# Mutations in a minibinder against ketosteroid isomerase

Sequence of the target, ketosteroid isomerase from Solitalea: MSTASNKEIVNKVNALFAEGDTQTFLDYCSDNVKWGMVGSLALEGKEAIRKEMKSDEYPEPPHIVPNHVIADGDMVMSDGTLSMKKKDGTITNMAYCDVYQFADGKIVELTTYMVTLK

Sequence of the starting minibinder: SETEEERRRRMALLLEFLRMAAMMYQQLREKLKKAKAGKPVKLYSGPLAGKYDPDKPYTPEERKEIIKFLEEAIESVERFMRFLYAMLEEAS

Predicted starting complex, target first:
């Protein structure tokens, strides 16, 4: 798979996260995909990710503003900012960097680094 | 082929990633210090927030788990910074 194709997938995934379309995101993933949220939790497999993305605490999808996408072979890094609104109305603003590892046009691992903004 | 301006832009972006990683490293170290002192710690997870309640006292077992988790997260950020540094060296 080409580096350009992997970047295009990441651009689409950023939009899917903003839309809350978990299933289409998972369709880009391998069956044994891993998602590590550094400082929080680590998930393995599509079902674990689907269950965790279903949240009563955050009923609305995040507001995501992607910034840059950088690729190096089968690895793609994407940074940006996002905000999450809790059920009680509290808004949390963050900066993120997502690191995607690809194999055969599928996401096999996603590692997320997040920093809370004031 | 990559121009000099494109290379400089890529290096600048990598440096911004390093700065963000360094901020995260510092935040995790402060959380680790609080956890070792038995103080409440908010573990951040975005849409998956709230695995540990920052407002309740931790049991000794919960504190051990939090400390181990924070130590592993710090090691992950250290590896990420080394990876970014290696990419910077390749770009220079």
């Amino acid at each position: 798979m080409s580096t350009a194709s992997n970047k295009e997938i990441v651009n689409k995934v950023n939009a899917l996260f903003a839309e809350g379309d978990t299933q289409t995101f998972l369709d880009y993933c391998s069956d044994n995909v891993k998602w590590g949220m550094v400082g929080s939790l680590a998930l393995e497999g599509k079902e674990a990710i689907r269950k965790e993305m279903k949240s009563d605490e955050y009923p609305e999808p995040p507001h995501i503003v992607p910034n840059h996408v950088i690729a190096d072979g089968d690895m793609v890094m994407s940074d940006g900012t996002l905000s999450m609104k809790k059920k009680d109305g509290t808004i949390t603003n963050m900066a993120y960097c997502d690191v995607y590892q690809f194999a055969d046009g599928k996401i096999v691992e996603l590692t997320t680094y997040m920093v809370t903004l004031k | 082929s990559e121009t000099e301006e494109e290379r400089r832009r890529r290096m600048a972006l990598l440096l911004e990633f390093l700065r963000m990683a360094a901020m995260m490293y510092q935040q995790l170290r402060e959380k680790l210090k609080k956890a070792k002192a038995g103080k409440p710690v908010k573990l951040y997870s975005g849409p998956l927030a709230g695995k540990y309640d920052p407002d309740k006292p931790y049991t000794p077992e919960e504190r051990k788990e939090i400390i181990k988790f924070l130590e592993e997260a710090i090691e992950s950020v250290e590896r990420f910074m080394r990876f970014l540094y290696a990419m910077l060296e390749e770009a220079s």

All structures and outcomes below were computed, and none rests on a binding measurement.

## 1. Position 84

The starting design served as the first template, the design against which a variant was compared. It received glutamate in place of Leu84, a residue of binder helix 2 that rested on the target's Met77.

The mutation was predicted to be deleterious and was discarded. The variant could not be placed reliably on the target, so its contacts were unknown. A carboxylate probably paid a price for shedding water beside a nonpolar methionine.

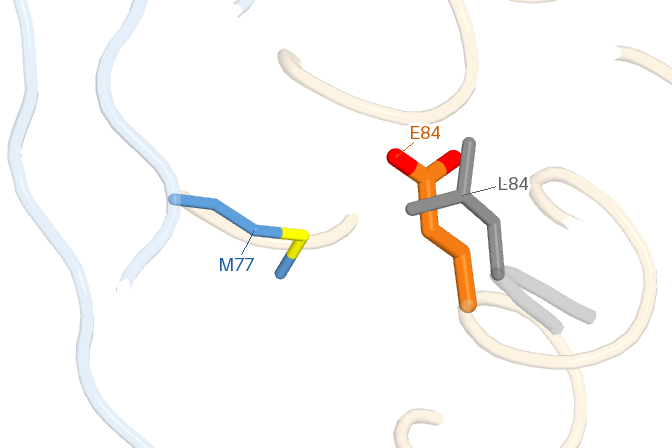
Glutamate (orange) in place of the binder's Leu84 (gray), with the target's Met77 in blue. Each close-up shows one of several predicted models, with close polar atoms joined by dashes; the description keeps to bonds found in a majority of the models.

## 2. Position 45

This step put glycine in place of Ser45, which lay in the loop between the binder's helices and only grazed the target's Ser40.

Computed binding was about unchanged, and the template stayed. The variant's binding geometry was uncertain, however, so the result gave only weak evidence that the serine side chain was dispensable.

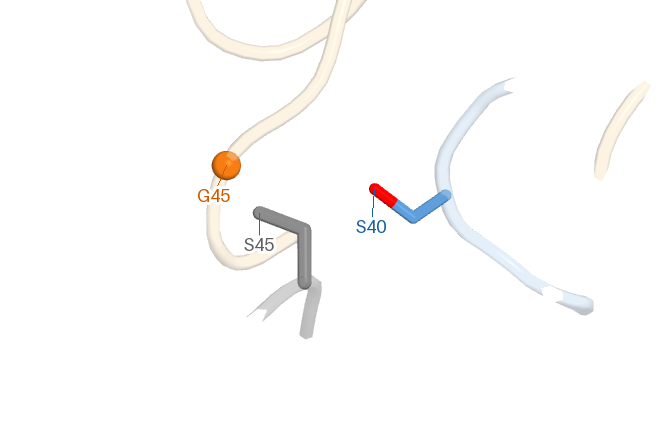
Glycine in place of the binder's Ser45, overlaid on the template's pose, with the target's Ser40.

## 3. Positions 17 and 80

The binder received valine in place of Phe17 in helix 1 and isoleucine in place of Phe80 in helix 2. Both rings had lain against the target's strands: Phe17 on Ile70, Met77, Asp79 and Cys97, and Phe80 on Met77, Cys97, Val99 and Tyr113.

The variant underperformed in silico and was dropped. No dependable model of the complex emerged. The smaller, β-branched side chains probably covered this largely nonpolar surface less well, although the loss could not be assigned to either alone.

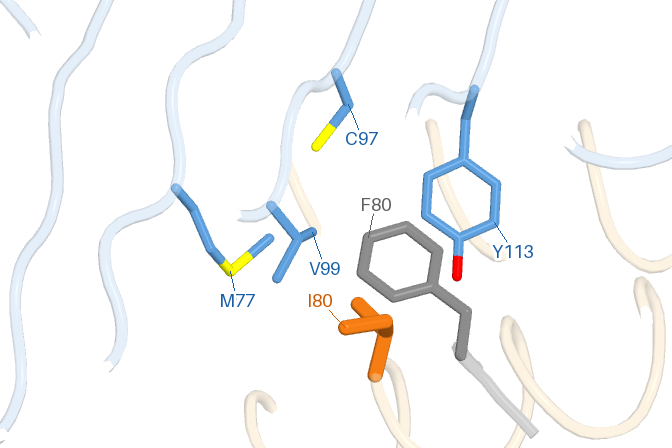
Isoleucine in place of the binder's Phe80, with the target's Met77, Cys97, Val99 and Tyr113.

## 4. Positions 27 and 80

Asparagine in place of Gln27 was paired with tyrosine in place of Phe80. The glutamine, in binder helix 1, had brushed the target's Val115 and Thr116, while the phenylalanine occupied the target patch around Cys97 and Val99.

Together they were predicted to destabilize the complex, and neither was kept. The binder's placement was again unresolved. Tyrosine may have brought a hydroxyl into a site with no partner for it, but the shortened amide could also have contributed.

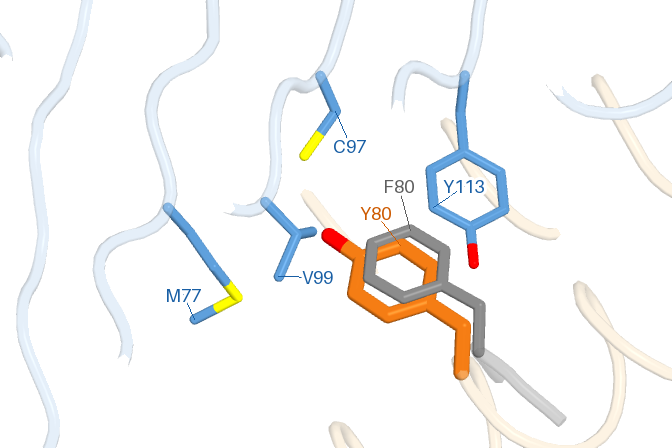
Tyrosine in place of the binder's Phe80, among the target's Met77, Cys97, Val99 and Tyr113.

## 5. Position 83

Binder helix 2 received lysine in place of Phe83, whose ring had leaned on the target's Met75 and Met77.

Computed binding went up, and the variant became the template. Lys83 still touched the target's Met75 and formed a salt bridge with its Asp72. Elsewhere, the binder's Phe69 lost its packing on target residues Gly39 to Leu41. Lysine plausibly suited this border between nonpolar and acidic surface, offering methylene groups to one and a positive charge to the other.

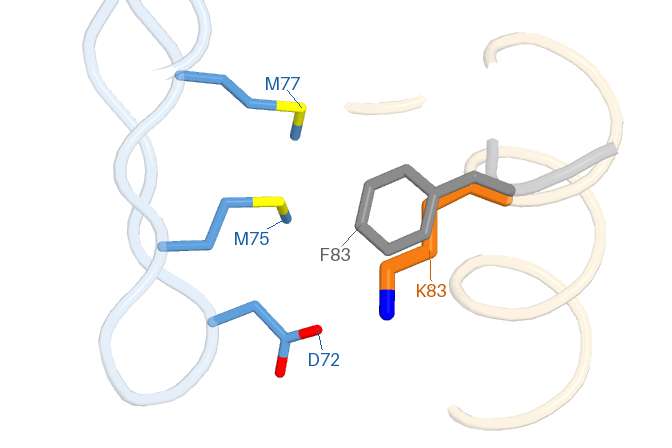
Lysine in place of the binder's Phe83, with the target's Asp72, Met75 and Met77.

## 6. Positions 16 and 20

Binder helix 1 took asparagine in place of Glu16 and isoleucine in place of Met20. The glutamate had scarcely reached the target's His68, while the methionine lay on the target's Tyr96, Cys97 and Tyr113.

The pair was predicted to be beneficial and was carried forward. Asn16 hydrogen-bonded to the target's Asp79, and Ile20 settled on the target's Ala95 and Cys97, although the binder's Lys83 lost its salt bridge. Exchanging an acid for a neutral hydrogen-bond donor near an aspartate may have helped, but neither mutation was tested alone.

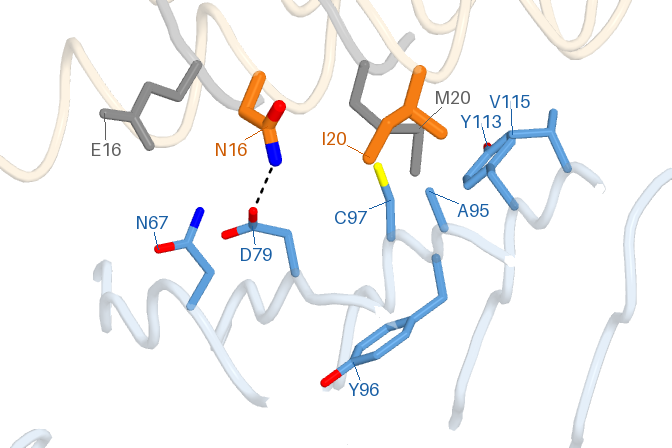
Asparagine in place of Glu16 and isoleucine in place of Met20 on the binder, with target residues including Asp79, Ala95 and Cys97.

## 7. Position 43

The next mutation was isoleucine in place of Leu43, a binder loop residue in marginal contact with the target's Gly39.

It was predicted to be neutral and was not adopted. Ile43 found no lasting partner, and neighbouring loop contacts rearranged. With so little of the side chain engaged, its branching probably mattered little.

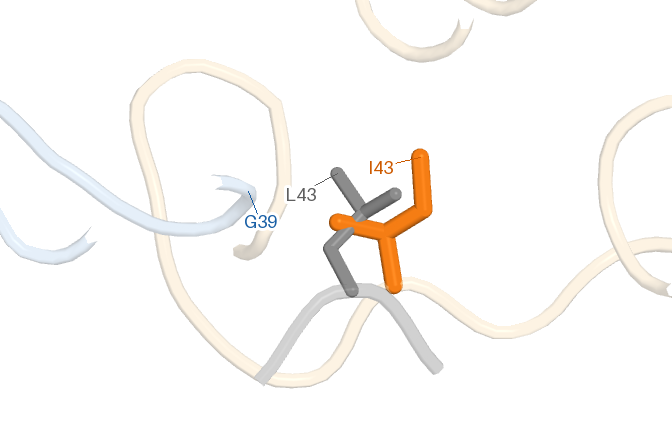
Isoleucine in place of the binder's Leu43, with the target's Gly39.

## 8. Position 47

In the same binder loop came leucine in place of Pro47, which had rested against the target's Tyr58 and Met84.

Computed binding held about level, leaving the template as it was. Leu47 kept the target's Met84 as a partner and exchanged Tyr58 for Trp35. One nonpolar contact apparently substituted for another, with no evident need for proline's rigidity.

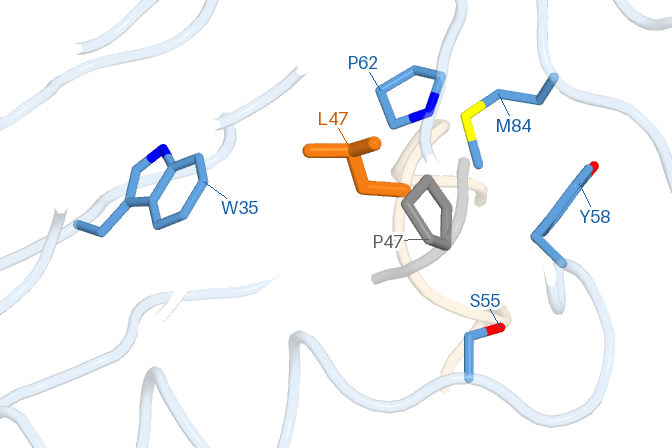
Leucine in place of the binder's Pro47, with target residues including Trp35, Tyr58 and Met84.

## 9. Positions 12 and 49

This step combined proline in place of Ala12 with glutamate in place of Ala49. The former alanine, in binder helix 1, had touched the target's His68; the latter, in the loop, had skimmed the target's Leu41.

The variant roughly matched the template in silico and was set aside. Pro12 made no persistent contact. Glu49 formed a salt bridge with the target's Lys86 but also approached its Glu57, so attraction and repulsion may have cancelled. Added packing elsewhere may likewise have masked the usual cost of proline in a helix.

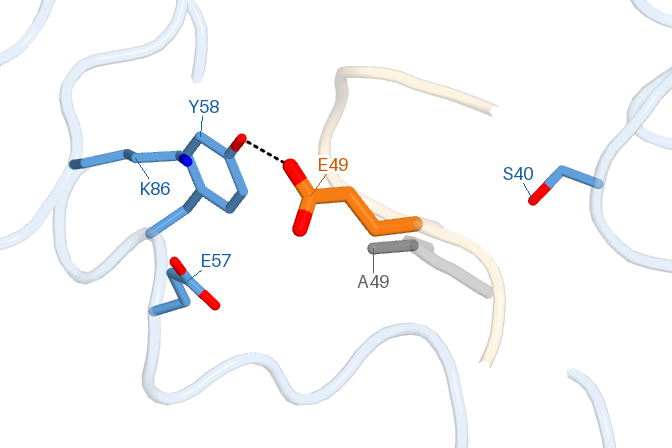
Glutamate in place of the binder's Ala49, with the target's Ser40, Glu57, Tyr58 and Lys86.

## 10. Positions 10 and 27

Binder helix 1 received lysine in place of Arg10 and asparagine in place of Gln27. The arginine had lain against the target's Ile70. The glutamine had packed against the target's Val115 and hydrogen-bonded to the backbone of its Thr116.

The predicted effect was neutral, and both mutations were left behind. Lys10 retained the Ile70 contact and added a salt bridge to the target's Asp72, whereas the shorter Asn27 lost the hydrogen bond and hardly reached Val115. A gain at one site may have balanced a loss at the other.

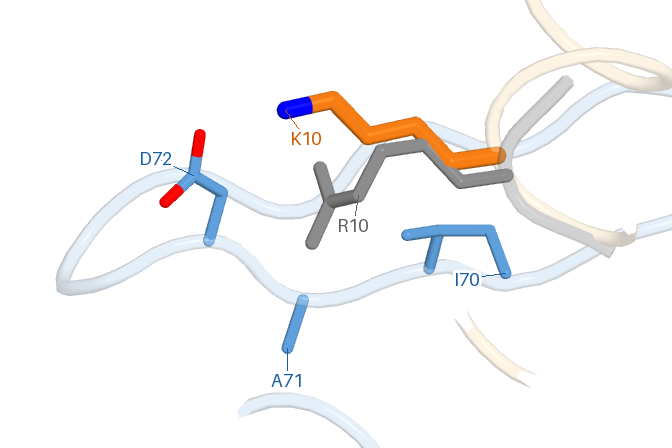
Lysine in place of the binder's Arg10, with the target's Ile70, Ala71 and Asp72.

## 11. Positions 10 and 76

Tyrosine in place of Arg10 was tried with threonine in place of Ser76. The binder's arginine had contacted the target's Ile70, and its serine, in helix 2, had made only glancing contact with the target's Val38 and Tyr113.

This variant outperformed the template in silico and replaced it. Tyr10 lay on the target's Ile70, and Thr76 packed against its Val38. An aromatic ring and an extra methyl group could each have suited these aliphatic partners, so the credit remained undivided.

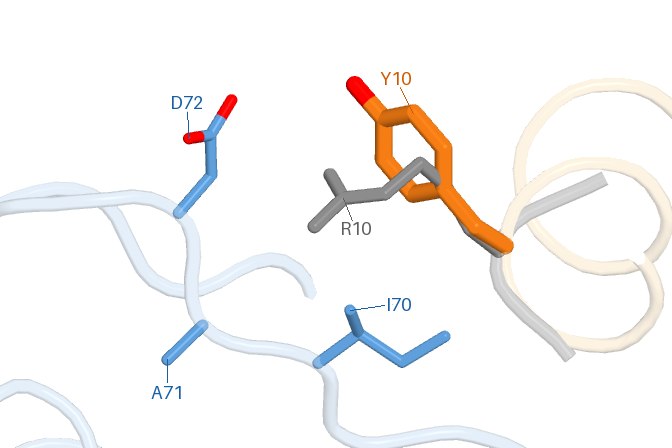
Tyrosine in place of the binder's Arg10, with the target's Ile70, Ala71 and Asp72.

## 12. Positions 20 and 69

The binder took glutamate in place of Ile20 and leucine in place of Phe69. The isoleucine had sat on the target's Ala95, Cys97 and Val115, and the phenylalanine, in helix 2, on the target's Gly39 and Ser40.

Computed binding went down sharply, and the template stood. The binder shifted on the target, with Glu20 pressed against the target's Asp79 and Leu69 only just reaching its Ser40. Charge repulsion and lost nonpolar packing at position 20 offered a likely explanation, though removal of the ring at 69 may have added to the damage.

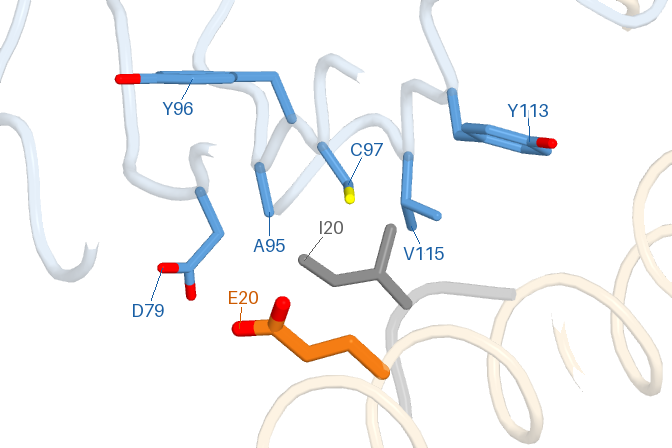
Glutamate in place of the binder's Ile20, with target residues including Asp79, Ala95, Cys97 and Val115.

## 13. Positions 10 and 20

Two of the binder's original residues returned: arginine in place of Tyr10 and methionine in place of Ile20. The tyrosine had covered the target's Ile70, and the isoleucine the target's Ala95, Cys97 and Val115.

The reversion was predicted to be deleterious and was not retained. Arg10 still reached Ile70, and Met20 lay on the target's Ala95, Tyr96 and Cys97, while the binder's Leu13 and Leu14 left the target's Met77. These modest exchanges did not clearly explain the result, which suggested that Tyr10, Ile20 or both had contributed to the earlier gains.

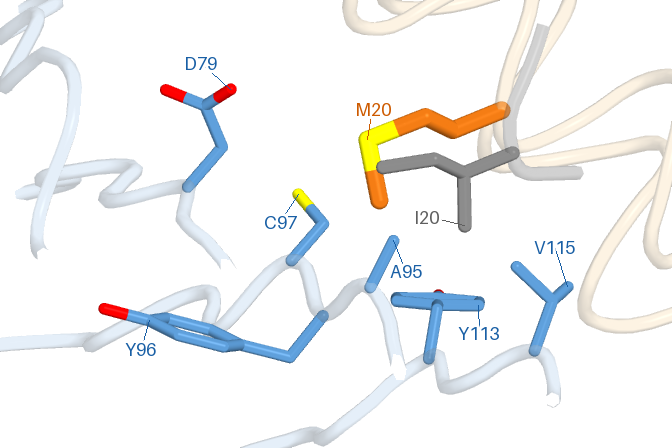
Methionine in place of the binder's Ile20, with target residues including Ala95, Tyr96 and Cys97.

## 14. Positions 17 and 80

This step put tyrosine in place of Phe17 and leucine in place of Phe80. The first binder ring had spanned the target's Met77, Ser78, Asp79 and Cys97, and the second its Val99 and Tyr113.

In silico the variant underperformed, so both phenylalanines stayed. Tyr17 kept the old packing, added the target's Ile70, and hydrogen-bonded to the target's Asp79 side chain and backbone at His68, Met77 and Asp79. Leu80 held only Tyr113. The new hydrogen bonds may not have repaid the cost of burying a hydroxyl, or the smaller leucine may have outweighed them.

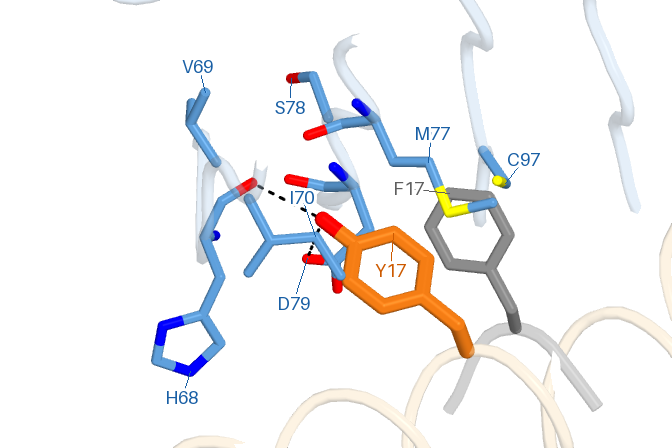
Tyrosine in place of the binder's Phe17, with target residues including His68, Ile70, Met77 and Asp79.

## 15. Positions 20 and 24

Binder helix 1 received leucine in place of Ile20 and serine in place of Met24. The isoleucine had contacted the target's Ala95, Cys97 and Val115, and the methionine its Val38, Tyr113 and Val115.

The mutations were predicted to stabilize the complex and entered the template. Leu20 packed against the target's Asp79, and Ser24 hydrogen-bonded to the backbone of its Met114. The binder's Phe17, Gln27 and Ala73 gained packing on the target's Ile70, Val115 and Val38, respectively. The small serine may have let the helices seat better, and leucine generally favors helices more than isoleucine does, but these effects were not separated.

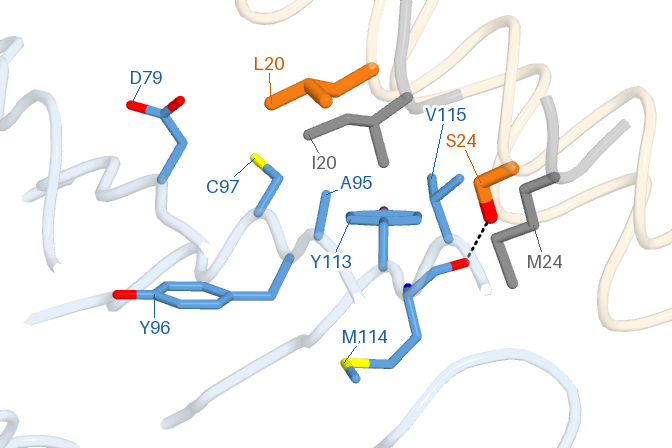
Leucine in place of Ile20 and serine in place of Met24 on the binder, with target residues including Asp79, Met114 and Val115.

## 16. Position 44

The binder loop took phenylalanine in place of Tyr44, which had lightly touched the target's Ser40 and Tyr58.

Computed binding hardly moved, and the tyrosine was retained. Phe44 packed against Ser40, and the binder's Met87 gained contact with the target's Met77. The hydroxyl thus seemed to contribute little.

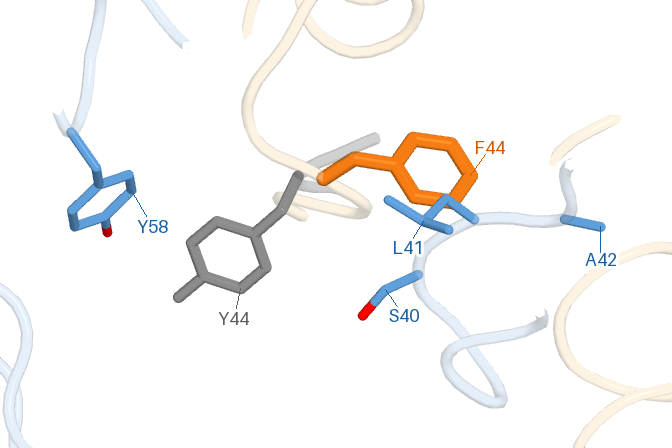
Phenylalanine in place of the binder's Tyr44, with the target's Ser40, Leu41, Ala42 and Tyr58.

## 17. Position 13

Serine in place of Leu13 altered a site in binder helix 1 that lay against the target's His68 and Ile70.

The mutation was predicted to be neutral and was not taken up. Ser13 touched the same target residues, suggesting that the site did not demand bulk. Elsewhere, the binder's Ser24 lost its hydrogen bond while its Tyr44 and Met87 gained packing, perhaps in compensation.

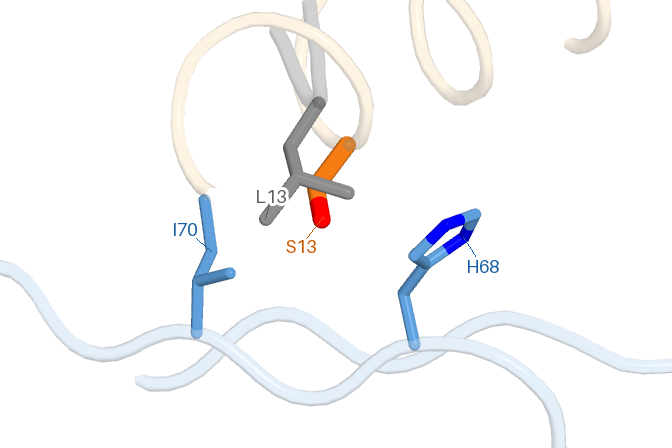
Serine in place of the binder's Leu13, with the target's His68 and Ile70.

## The resulting design and the target's preferences

The best design was the template from step 15, which far outperformed the starting design in silico and had a confidently modelled interface. It carried Tyr10, Asn16, Leu20, Ser24, Thr76 and Lys83.

Final sequence: SETEEERRRYMALLLNFLRLAAMSYQQLREKLKKAKAGKPVKLYSGPLAGKYDPDKPYTPEERKEIIKFLEEAIETVERFMRKLYAMLEEAS

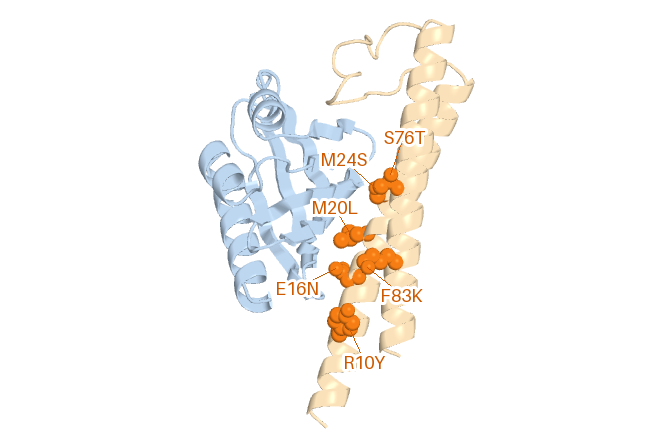
The final complex, with the target in pale blue, the binder in pale orange and the side chains that differed from the start as orange spheres.

The predictions favored phenylalanine at binder positions 17 and 80, covering the target's strands around Met77 and Cys97. Every variant that altered either ring underperformed, although each carried two mutations. Leucine was preferred to glutamate at binder position 84, beside the target's Met77. Position 20 favored an aliphatic side chain, with leucine best when accompanied by a serine at 24 that could reach the target's backbone.

Around this core, the predictions favored a neutral hydrogen-bond donor at binder position 16 near the target's Asp79, and tyrosine at 10 with threonine at 76 against the target's Ile70 and Val38. These preferences all came from paired mutations. Lysine at 83, near the target's Asp72, was the only gain isolated by a single mutation, though its salt bridge did not persist. The changes tried in the binder loop and at position 13 made little predicted difference.

The predictions argued against acidic side chains at binder positions 20 and 84, and against shrinking the central phenylalanines or adding hydroxyls to them, even where new hydrogen bonds appeared.